# Changing an antibody Fv against a clostridial phosphoglycerate mutase

The target is a phosphoglycerate mutase from Clostridia, possibly just one domain of it. The site consists mostly of strands and loops and includes the C-terminal tail.

Target sequence: MELVTVRDGSRTVYVEKNLIKQVVIHPQIQQVPGAPAHICGIMLYERIPVVFFRLGDSGSCACGFILGLRDGTMMGVTGEPGTEESGEPGEMAEAMPGIWEKKCDTIE

Starting Fv: VH: QVQLVQSGAEVKKPGASVKVSCKAFGYTFTDYYMHWVRQAPGQGLEWVGWINPRFGNTNYAQKFQGRVTMTRDTSISTAYMELSRLRSDDTAVYYCARSRRLYSGLKIWGQGTMVTVSS VL: DIQMTQSPSSVSASVGDRVTIACRASESIKKDLNWYQQRPGKAPQLLIYAASKLVSGVPSRFSGSGSGTDFTLTINSLQPEDFATYYCQQSARKTFTFGGGTKLEIK

A model of the two together, with the target as the first chain:
């Protein structure tokens, strides 16, 4: 399984490469008035509206990662591409289908 | 300052549904997983499930699949657990608790909500 | 789901005693094991995470050990405030599972 790193400040997730439809540099994400803080907004991808989520609190929108989930829905994630390769098997937890985070013993 | 405050006690008849709320204070609600754990009177702890408030995805204990629904409203930093088709053995104290990561321990707990199911 | 078996179900001990509580997982959970203390009428409190790491503020008389399937919680020099029920809990999968609990009575 090949994973792509996505970072926003201290928050890092690992996305299965085969889910990534496109990486958009400086995405033109349209904000939605009244949307919760974790929603960046919406952008059209091939005429389909895609909701973009923030990973963390930095507010970085350097890149937009457009994901095609296994159930056929689409979502976006903002952040920066990381340089880390995938970690060892068993050090990762699947937080949602196709999106992984490193296991951590941090309780704070 | 970090705390979880739950809704008040509920009394329900068998077959009804209950929705318990858990409001988070003092931290970024979308950065932590929210778990629900129940405890029947005189019994041990039983994990019900978790929700990731950022994406809204959930995972439930197999025992509760099809009867439990966990949701959240990020605008008011509140998580919800709804349990349907209640039975008398669903009588328990229901706790919310947060974890930093999916695999971390549950450090911060709500005060608990007593749900009583009686005919 | 992973089953967690806790023993004994209850124990009586005197102040100053050393008490050991066992927890066994139905399959390997490496070090993804937590210990909780619950006083009557209160929410549980996390004592130990990652099998052996003490939560900040927990007295050093508490210690945890083990990995894989067999884990222990040890209380050295039992104090009156240690009267409570203790639970182990695995966090190794997407689902969590608690042990059945051990009630510690101080006599």
């Amino acid at each position: 399984m090949e994973l792509v790193t996505v970072r926003d400040g201290s928050r890092t997730v690992y996305v299965e490469k085969n889910l990534i439809k496109q990486v958009v540099i400086h995405p033109q994400i349209q904000q939605v008035p009244g949307a919760p803080a974790h929603i960046c907004g919406i952008m059209l991808y091939e005429r389909i509206p895609v909701v973009f989520f923030r990973l963390g609190d930095s507010g970085s929108c350097a890149c937009g990662f457009i994901l095609g989930l296994r159930d056929g829905t689409m979502m976006g994630v903002t952040g920066e591409p990381g340089t880390e390769e995938s970690g060892e098997p068993g050090e990762m937890a699947e937080a949602m289908p196709g999106i992984w985070e490193k296991k951590c013993d941090t309780i704070e | 300052q970090v705390q979880l405050v739950q809704s008040g006690a509920e009394v329900k008849k068998p077959g009804a549904s209950v929705k318990v709320s858990c409001k988070a204070f003092g931290y970024t609600f979308t950065d932590y997983y929210m778990h629900w754990v129940r405890q029947a009177p005189g019994q041990g702890l039983e994990w019900v499930g978790w929700i990731n408030p950022r994406f809204g995805n959930t995972n439930y204990a197999q025992k509760f699949q099809g009867r439990v629904t966990m949701t959240r409203d990020t605008s008011i930093s509140t998580a919800y657990m709804e349990l349907s088709r209640l039975r008398s053995d669903d009588t328990a104290v229901y706790y919310c608790a947060r974890s930093r990561r999916l695999y971390s321990g549950l450090k911060i707990w709500g005060q608990g909500t007593m749900v009583t199911v009686s005919s | 789901d992973i089953q967690m078996t806790q023993s004994p179900s209850s124990v009586s001990a005197s102040v100053g005693d050393r008490v050991t509580i066992a927890c066994r997982a139905s399959e390997s959970i490496k070090k993804d094991l937590n210990w909780y203390q619950q006083r009557p009428g209160k929410a549980p409190q996390l004592l130990i995470y990652a099998a052996s790491k003490l939560v900040s503020g927990v007295p050093s008389r508490f210690s945890g050990s083990g990995s894989g399937t067999d884990f222990t919680l040890t209380i050295n020099s039992l104090q009156p405030e240690d009267f409570a029920t203790y639970y182990c809990q695995q966090s190794a999968r997407k689902t969590f599972t608690f042990g059945g609990g051990t009630k510690l009575e101080i006599k």

On the target, Phe53, Met75 and Met96 form a hydrophobic patch, while the stretch from Glu101 to Glu108 is rich in charged side chains. Numbering runs sequentially along each chain, not by an antibody scheme, and binder residues are marked VH or VL. Nothing here is measured: the structures are predictions, and every effect on binding is a computed judgment of the modelled interface.

## 1. VH position 33

The first mutant has phenylalanine in place of VH Tyr33, which lies against target Glu101 and hydrogen-bonds to it. The predicted effect is negative, and the starting design remains the running best. No reliable pose emerges, but in this setting the lost hydroxyl may have helped hold the glutamate.

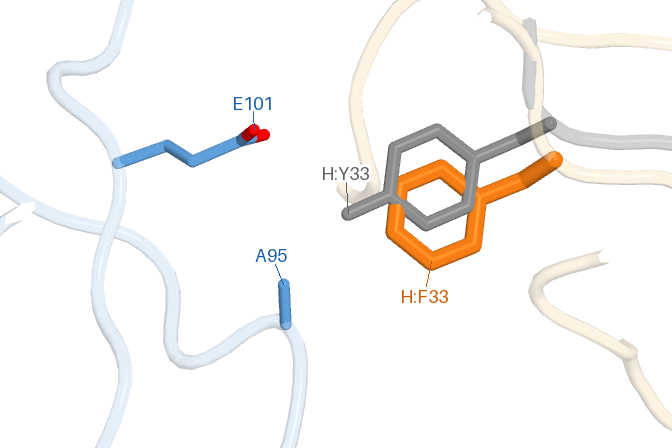
Phenylalanine (orange) in place of VH Tyr33 (gray), with target Ala95 and Glu101 in blue. Throughout, dashed lines are the polar contacts of just the one model drawn; the text counts only contacts that most of the models share.

## 2. VH position 55

Methionine goes in place of VH Phe55, whose ring rests on target Phe53, Met75 and Met96. This has a negative predicted effect and is dropped. The mutant cannot be placed with confidence; a flexible chain plausibly fills this hydrophobic patch less well than a rigid ring.

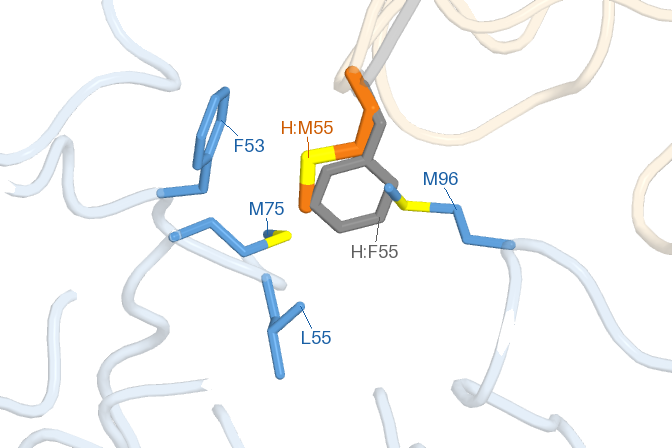
Methionine in place of VH Phe55, with target Phe53, Leu55, Met75 and Met96.

## 3. VH positions 55, 100 and 103

This mutant puts leucine in place of VH Phe55, tyrosine in place of VH Arg100 and aspartate in place of VH Tyr103. On the target, the old residues touch the hydrophobic patch, Thr106, and Ala93 with Lys103, respectively. Together the changes are predicted to be negative. The pose is uncertain, and although losing the ring on the patch may again matter, no change is isolated.

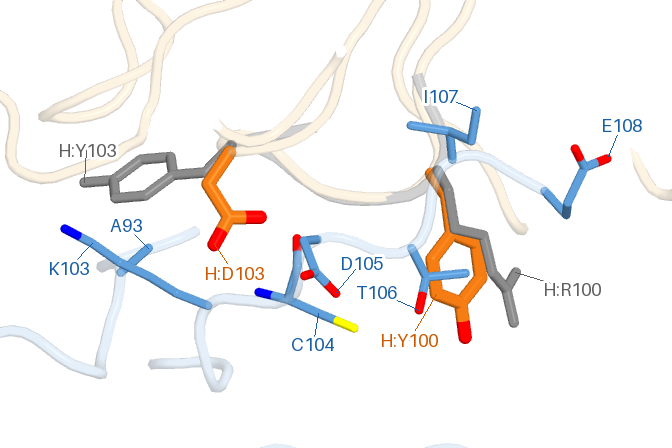
Tyrosine in place of VH Arg100 and aspartate in place of VH Tyr103, laid onto the earlier pose, with target Ala93 and Lys103 through Glu108.

## 4. VH position 104

Proline stands in place of VH Ser104, a CDR-H3 residue hydrogen-bonded to the backbone of target Thr106. The prediction is negative, so serine stays. There is no dependable pose to inspect, but proline cannot donate a hydrogen bond and may also bend the loop unfavorably.

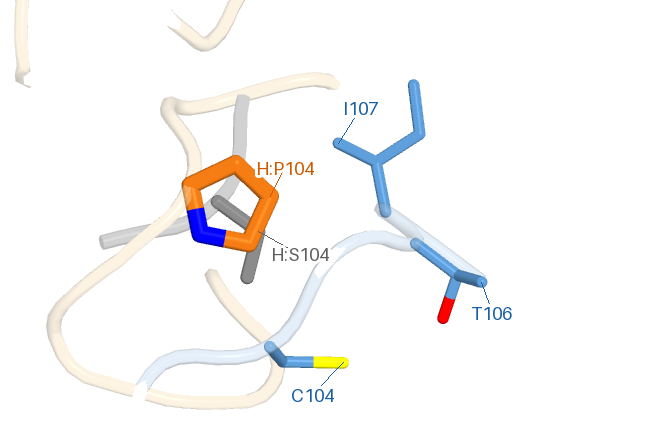
Proline in place of VH Ser104, with target Cys104, Thr106 and Ile107.

## 5. VH positions 54, 57 and 103

The changes are phenylalanine in place of VH Arg54, valine in place of VH Asn57 and glutamate in place of VH Tyr103. The arginine packs and hydrogen-bonds with target His38, Arg54 and Leu55, the asparagine bonds to the backbone of target Ala95, and the tyrosine meets target Ala93 and Lys103. The predicted effect of the set is negative. No trustworthy pose results; one possible cost is that nonpolar side chains cannot hydrogen-bond to the target's backbone.

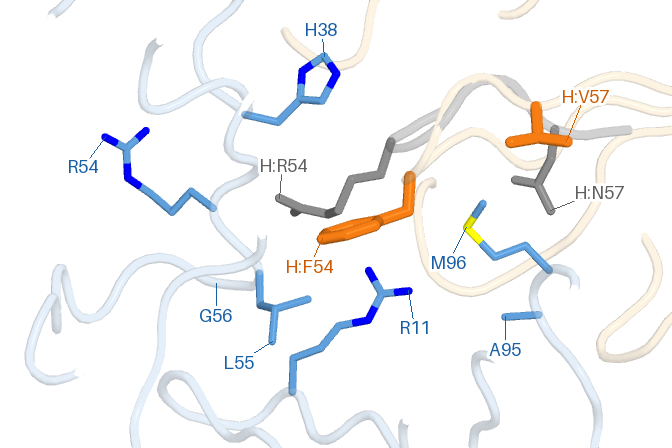
Phenylalanine in place of VH Arg54 and valine in place of VH Asn57, with target residues including His38, Arg54, Leu55 and Ala95.

## 6. VH positions 54, 103 and 107

Here glutamate is in place of VH Arg54, leucine in place of VH Tyr103 and valine in place of VH Lys107. The first two have the contacts just described, and the lysine leans on target Ile107 and forms a salt bridge with target Glu108. The computed effect is negative. Valine cannot keep that bridge, but with the pose unsettled, any of the changes could be responsible.

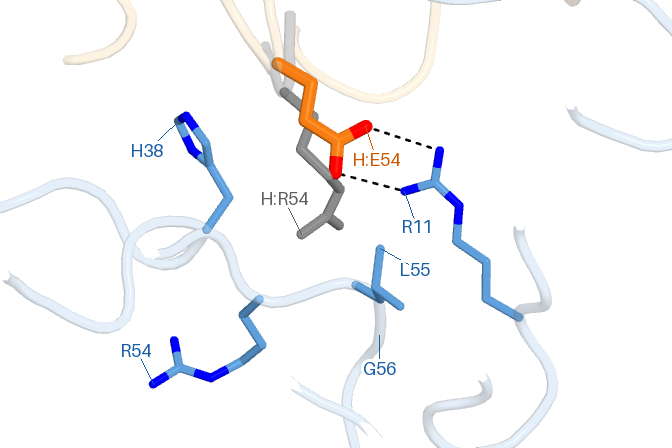
Glutamate in place of VH Arg54, with target Arg11, His38, Arg54, Leu55 and Gly56.

## 7. VL position 49, valine

Valine goes in place of VL Tyr49, a framework residue lying against target Asp105 and Ile107. The change comes out negative in the prediction. Its contacts cannot be read reliably, though a short, branched side chain probably fails to reach the tail as the ring does.

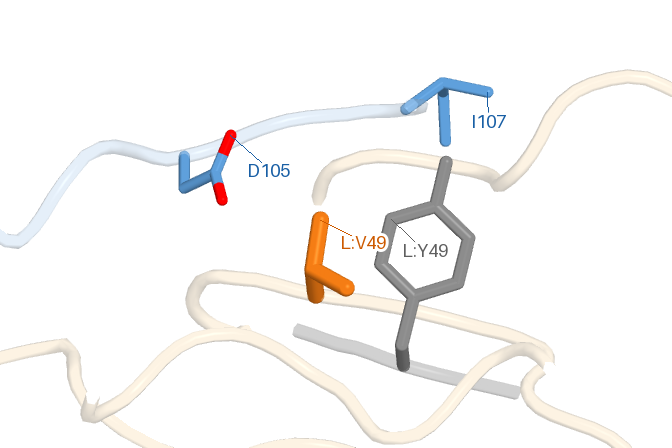
Valine in place of VL Tyr49, with target Asp105 and Ile107.

## 8. VL position 49, asparagine

Asparagine in place of VL Tyr49 alters the same contact with target Asp105 and Ile107. Again the predicted effect is negative, without a convincing pose. Since a polar and a nonpolar replacement both fall short, the ring's size and flat face are likely what count.

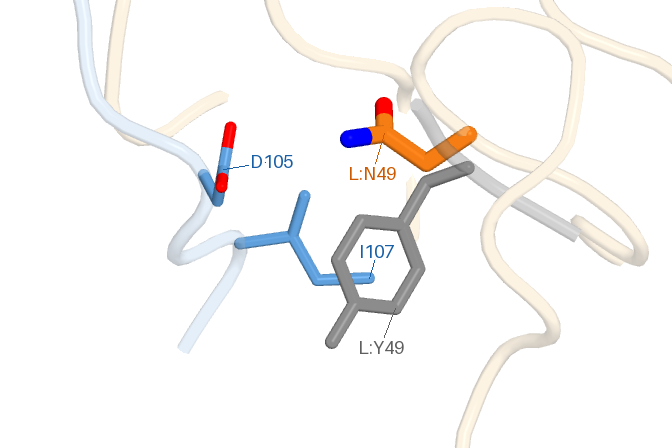
Asparagine in place of VL Tyr49, with target Asp105 and Ile107.

## 9. VH position 107, VL positions 30 and 32

This mutant carries arginine in place of VH Lys107, tyrosine in place of VL Lys30 and glutamate in place of VL Asp32. VH Lys107 and VL Asp32 form salt bridges with target Glu108 and Lys103, respectively, while VL Lys30 only grazes target Gly90. Their joint predicted effect is negative. The pose is doubtful and the cause unresolved, but the bridges may depend on side-chain shape as well as charge.

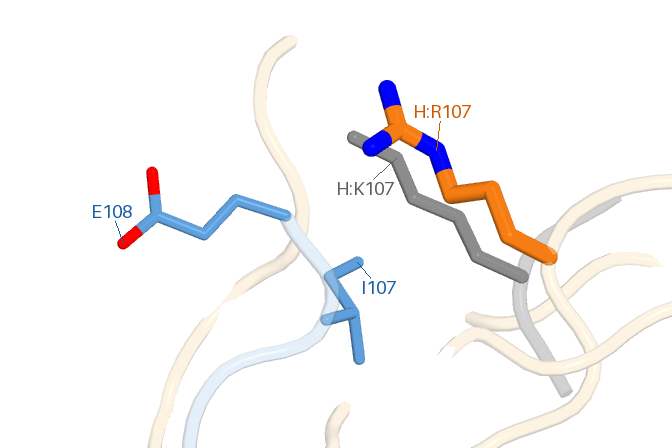
Arginine in place of VH Lys107, with target Ile107 and Glu108.

## 10. VH positions 53, 104 and 107

Glutamate goes in place of VH Pro53, aspartate in place of VH Ser104 and glutamate in place of VH Lys107. The proline brushes target His38, the serine bonds to the backbone of target Thr106, and the lysine pairs with target Glu108. With a negative predicted effect, the starting design is still the running best. No firm pose is found; added acids may be repelled by the tail's own carboxylates.

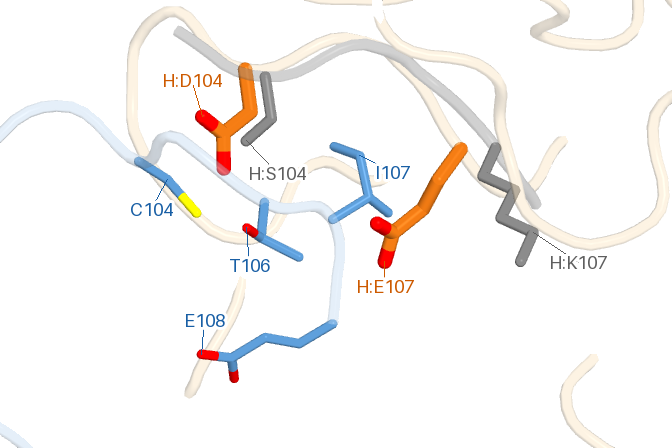
Aspartate in place of VH Ser104 and glutamate in place of VH Lys107, with target Cys104, Thr106, Ile107 and Glu108.

## 11. VH positions 101, 102 and 104

CDR-H3 receives valine in place of VH Arg101, asparagine in place of VH Leu102 and arginine in place of VH Ser104. The old arginine skims target Glu101, Lys102 and Cys104, the leucine rests on target Ala93, and the serine bonds to the backbone of target Thr106. The predicted effect is positive, making this the running best.

VH Arg104 now hydrogen-bonds to the backbone of target Cys104 and lies against target Ile107, and VL Tyr49 gains a bond to the backbone of target Asp105. VH Val101 and VH Asn102 make only light contact. A better fit along the tail may explain the gain, which belongs to the set as a whole.

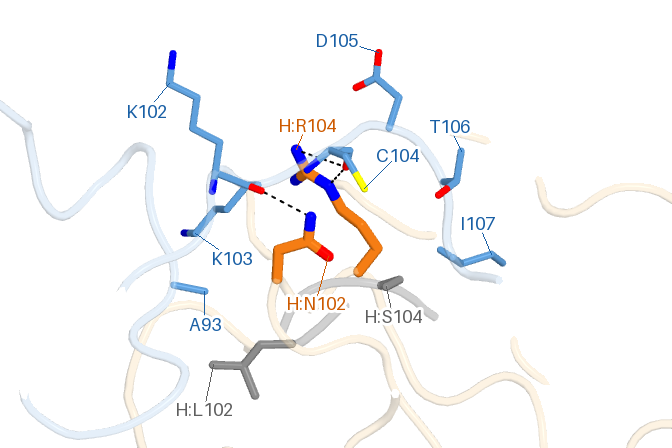
Arginine in place of VH Ser104 and asparagine in place of VH Leu102, with target Ala93 and Lys102 through Ile107.

## 12. VL position 92

Glutamine goes in place of VL Ala92, which just reaches target Lys103. The effect is computed to be negative, and alanine is kept. Glutamine touches the lysine no more firmly, so the contacts do not explain the loss.

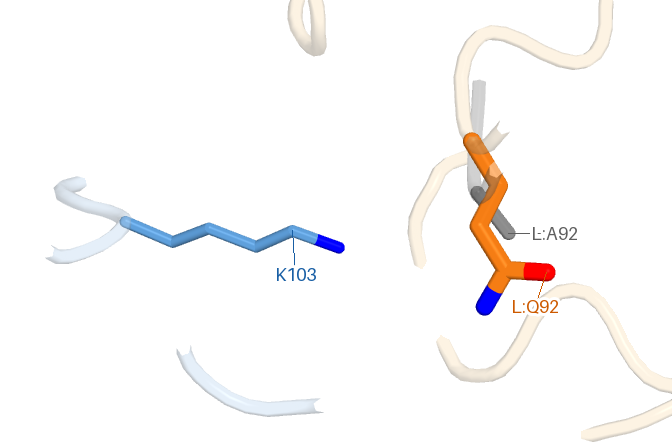
Glutamine in place of VL Ala92, with target Lys103.

## 13. VH position 31, VL positions 32 and 49

The mutant has tryptophan in place of VH Asp31, tyrosine in place of VL Asp32 and arginine in place of VL Tyr49. The aspartates form salt bridges with target Arg11 and Lys103, respectively, and the old tyrosine holds target Asp105 and Ile107. The predicted effect is strongly negative, and the set is discarded. No credible pose remains, perhaps because the charge pairs and the ring on the tail disappear together.

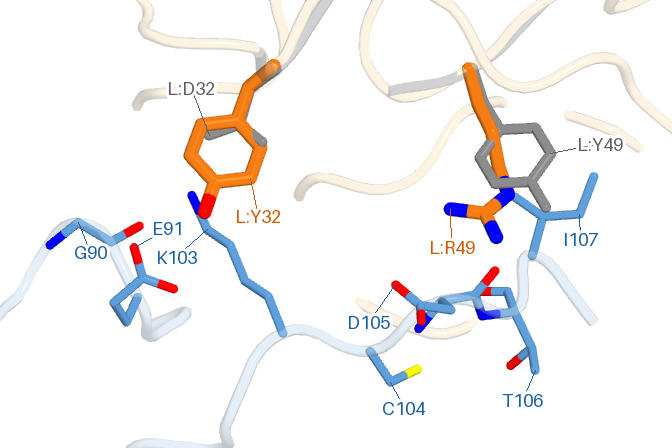
Arginine in place of VL Tyr49 and tyrosine in place of VL Asp32, laid onto the earlier pose, with target Gly90, Glu91 and Lys103 through Ile107.

## 14. VH position 101

Arginine returns in place of VH Val101, which lightly touches target Ala93 and Glu101. This reversal has a large negative predicted effect and leaves the pose uncertain. Valine therefore matters in the current loop and is retained. Its sparse contacts do not say why, though a compact side chain may fit where a long, charged one cannot.

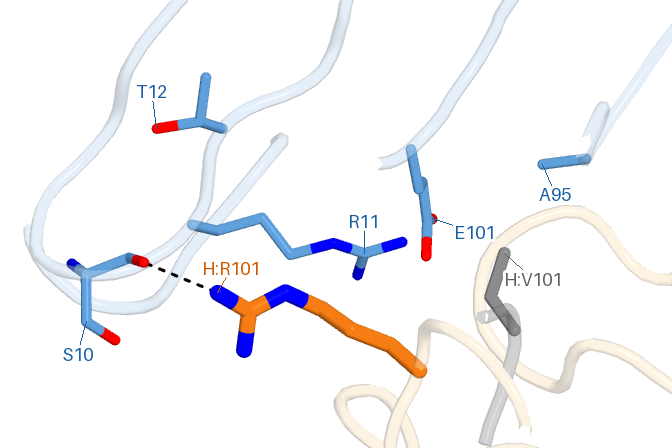
Arginine in place of VH Val101, with target Ser10, Arg11, Thr12, Ala95 and Glu101.

## 15. VH positions 34, 100 and 103

Isoleucine goes in place of VH Met34, lysine in place of VH Arg100 and asparagine in place of VH Tyr103. In the running best, the arginine lies against target Ile107 and Glu108, and the other two have no lasting target contact. The prediction is positive, and all three changes carry forward.

VH Lys100 forms a salt bridge with target Glu108, while VH Lys107 loses its own. VH Asn103 hydrogen-bonds to the backbone of target Cys104 and Thr106, and VH Asn102 gains a backbone-to-backbone bond with target Cys104. VH Ile34 makes no steady contact. Closer pairing with the tail's backbone is a plausible reason, though the changes are not tested separately.

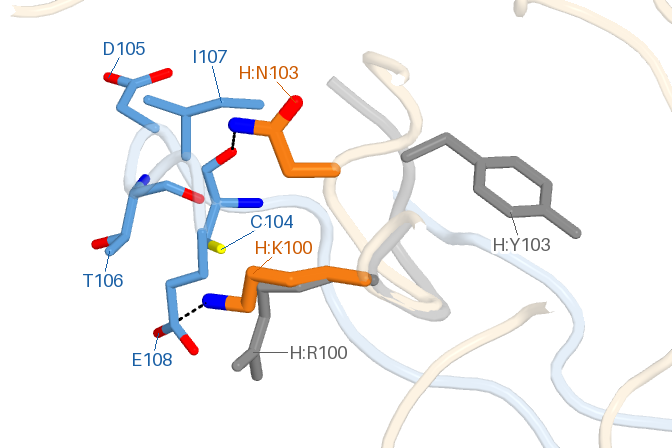
Asparagine in place of VH Tyr103 and lysine in place of VH Arg100, with target Cys104 through Glu108.

## 16. VH position 102

Tryptophan stands in place of VH Asn102, which hydrogen-bonds to the backbone of target Lys102 and Cys104. The predicted effect is sharply negative, so asparagine stays. Tryptophan instead rests on target Ala93 and bonds to the backbone of target Glu94, while VH Lys100 loses its bridge to target Glu108. The bulky ring seems to disturb the loop's alignment with the tail.

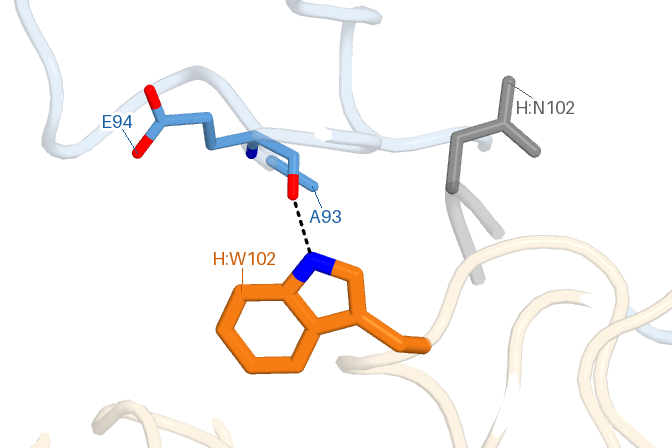
Tryptophan in place of VH Asn102, with the old binder laid onto the new pose beside target Ala93 and Glu94.

## 17. VH position 105

Alanine goes in place of VH Gly105, which grazes target Ile107. A positive predicted effect makes this the running best. Alanine's own contact is still marginal, but VH Lys100 trades its salt bridge for a hydrogen bond to target Thr106 and packing against target Ile107. The methyl group may act indirectly by limiting the loop's flexibility.

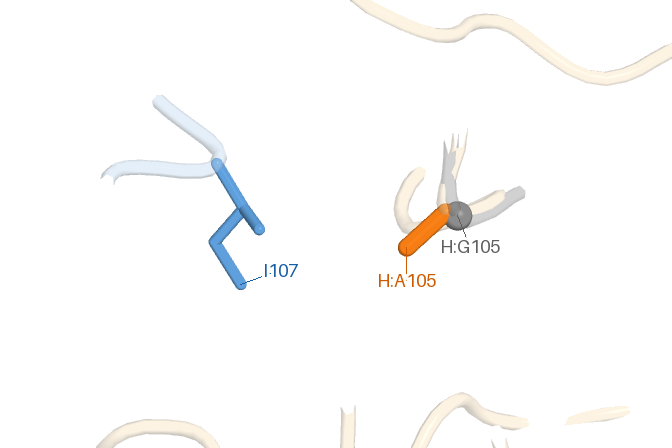
Alanine in place of VH Gly105, with target Ile107.

## 18. VH position 33

Leucine goes in place of VH Tyr33, which by now hydrogen-bonds to the backbone of target Glu94 and Ala95. The predicted effect is positive, and the change is kept. Leucine has no stable target contact, and VH Asp31 no longer sits close to the like-charged target Asp57. That relief may help, but the contacts explain little. Phenylalanine was tried here alongside the original CDR-H3, so this position's preference may depend on that loop.

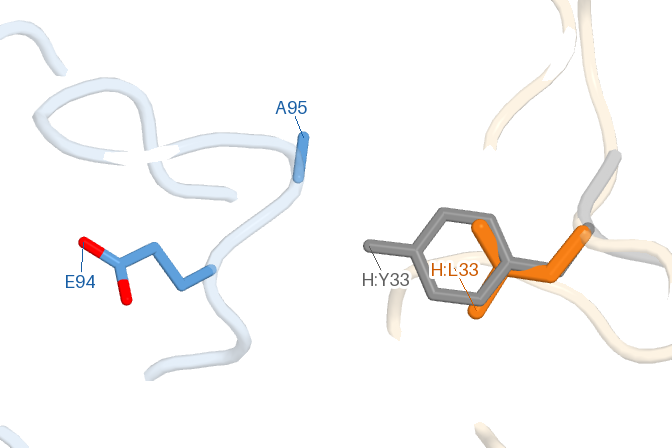
Leucine in place of VH Tyr33, with target Glu94 and Ala95.

## The best design and what the target favors

Mutant 18 is the best overall, with a confidently modelled interface and a large positive predicted effect relative to the start. It carries VH Leu33, Ile34, Lys100, Val101, Asn102, Asn103, Arg104 and Ala105, with VL unchanged.

Final Fv: VH: QVQLVQSGAEVKKPGASVKVSCKAFGYTFTDYLIHWVRQAPGQGLEWVGWINPRFGNTNYAQKFQGRVTMTRDTSISTAYMELSRLRSDDTAVYYCARSKVNNRALKIWGQGTMVTVSS VL: DIQMTQSPSSVSASVGDRVTIACRASESIKKDLNWYQQRPGKAPQLLIYAASKLVSGVPSRFSGSGSGTDFTLTINSLQPEDFATYYCQQSARKTFTFGGGTKLEIK

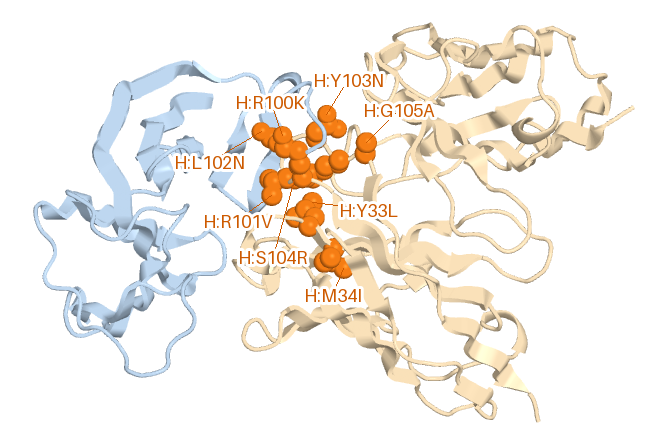
The final complex, with the target pale blue, the binder pale orange and side chains that differ from the start as orange spheres.

The predictions favor a CDR-H3 that follows the target's tail and hydrogen-bonds to its backbone. Single changes support compact valine at VH 101, polar asparagine at VH 102 and alanine over glycine at VH 105. VH Lys100, Asn103 and Arg104 also bond to the target's backbone, though their support comes only from combined changes. With this loop, leucine is preferred to tyrosine at VH 33.

Around the loop, the predictions favor aromatic rings at VH 55, on the hydrophobic patch, and at VL 49, against target Asp105 and Ile107. VH Arg54 and VH Asn57 supply further bonds to the target's backbone. Opposite charges complete the modelled interface: VH Asp31 and VL Asp32 meet target Arg11 and Lys103, while VH Lys107, VL Lys53 and VL Lys94 meet target Glu108, Asp105 and Glu94. The predictions disfavor removing either ring, arginine at VH 101, tryptophan at VH 102, proline at VH 104 and, less certainly, acidic side chains facing the end of the tail.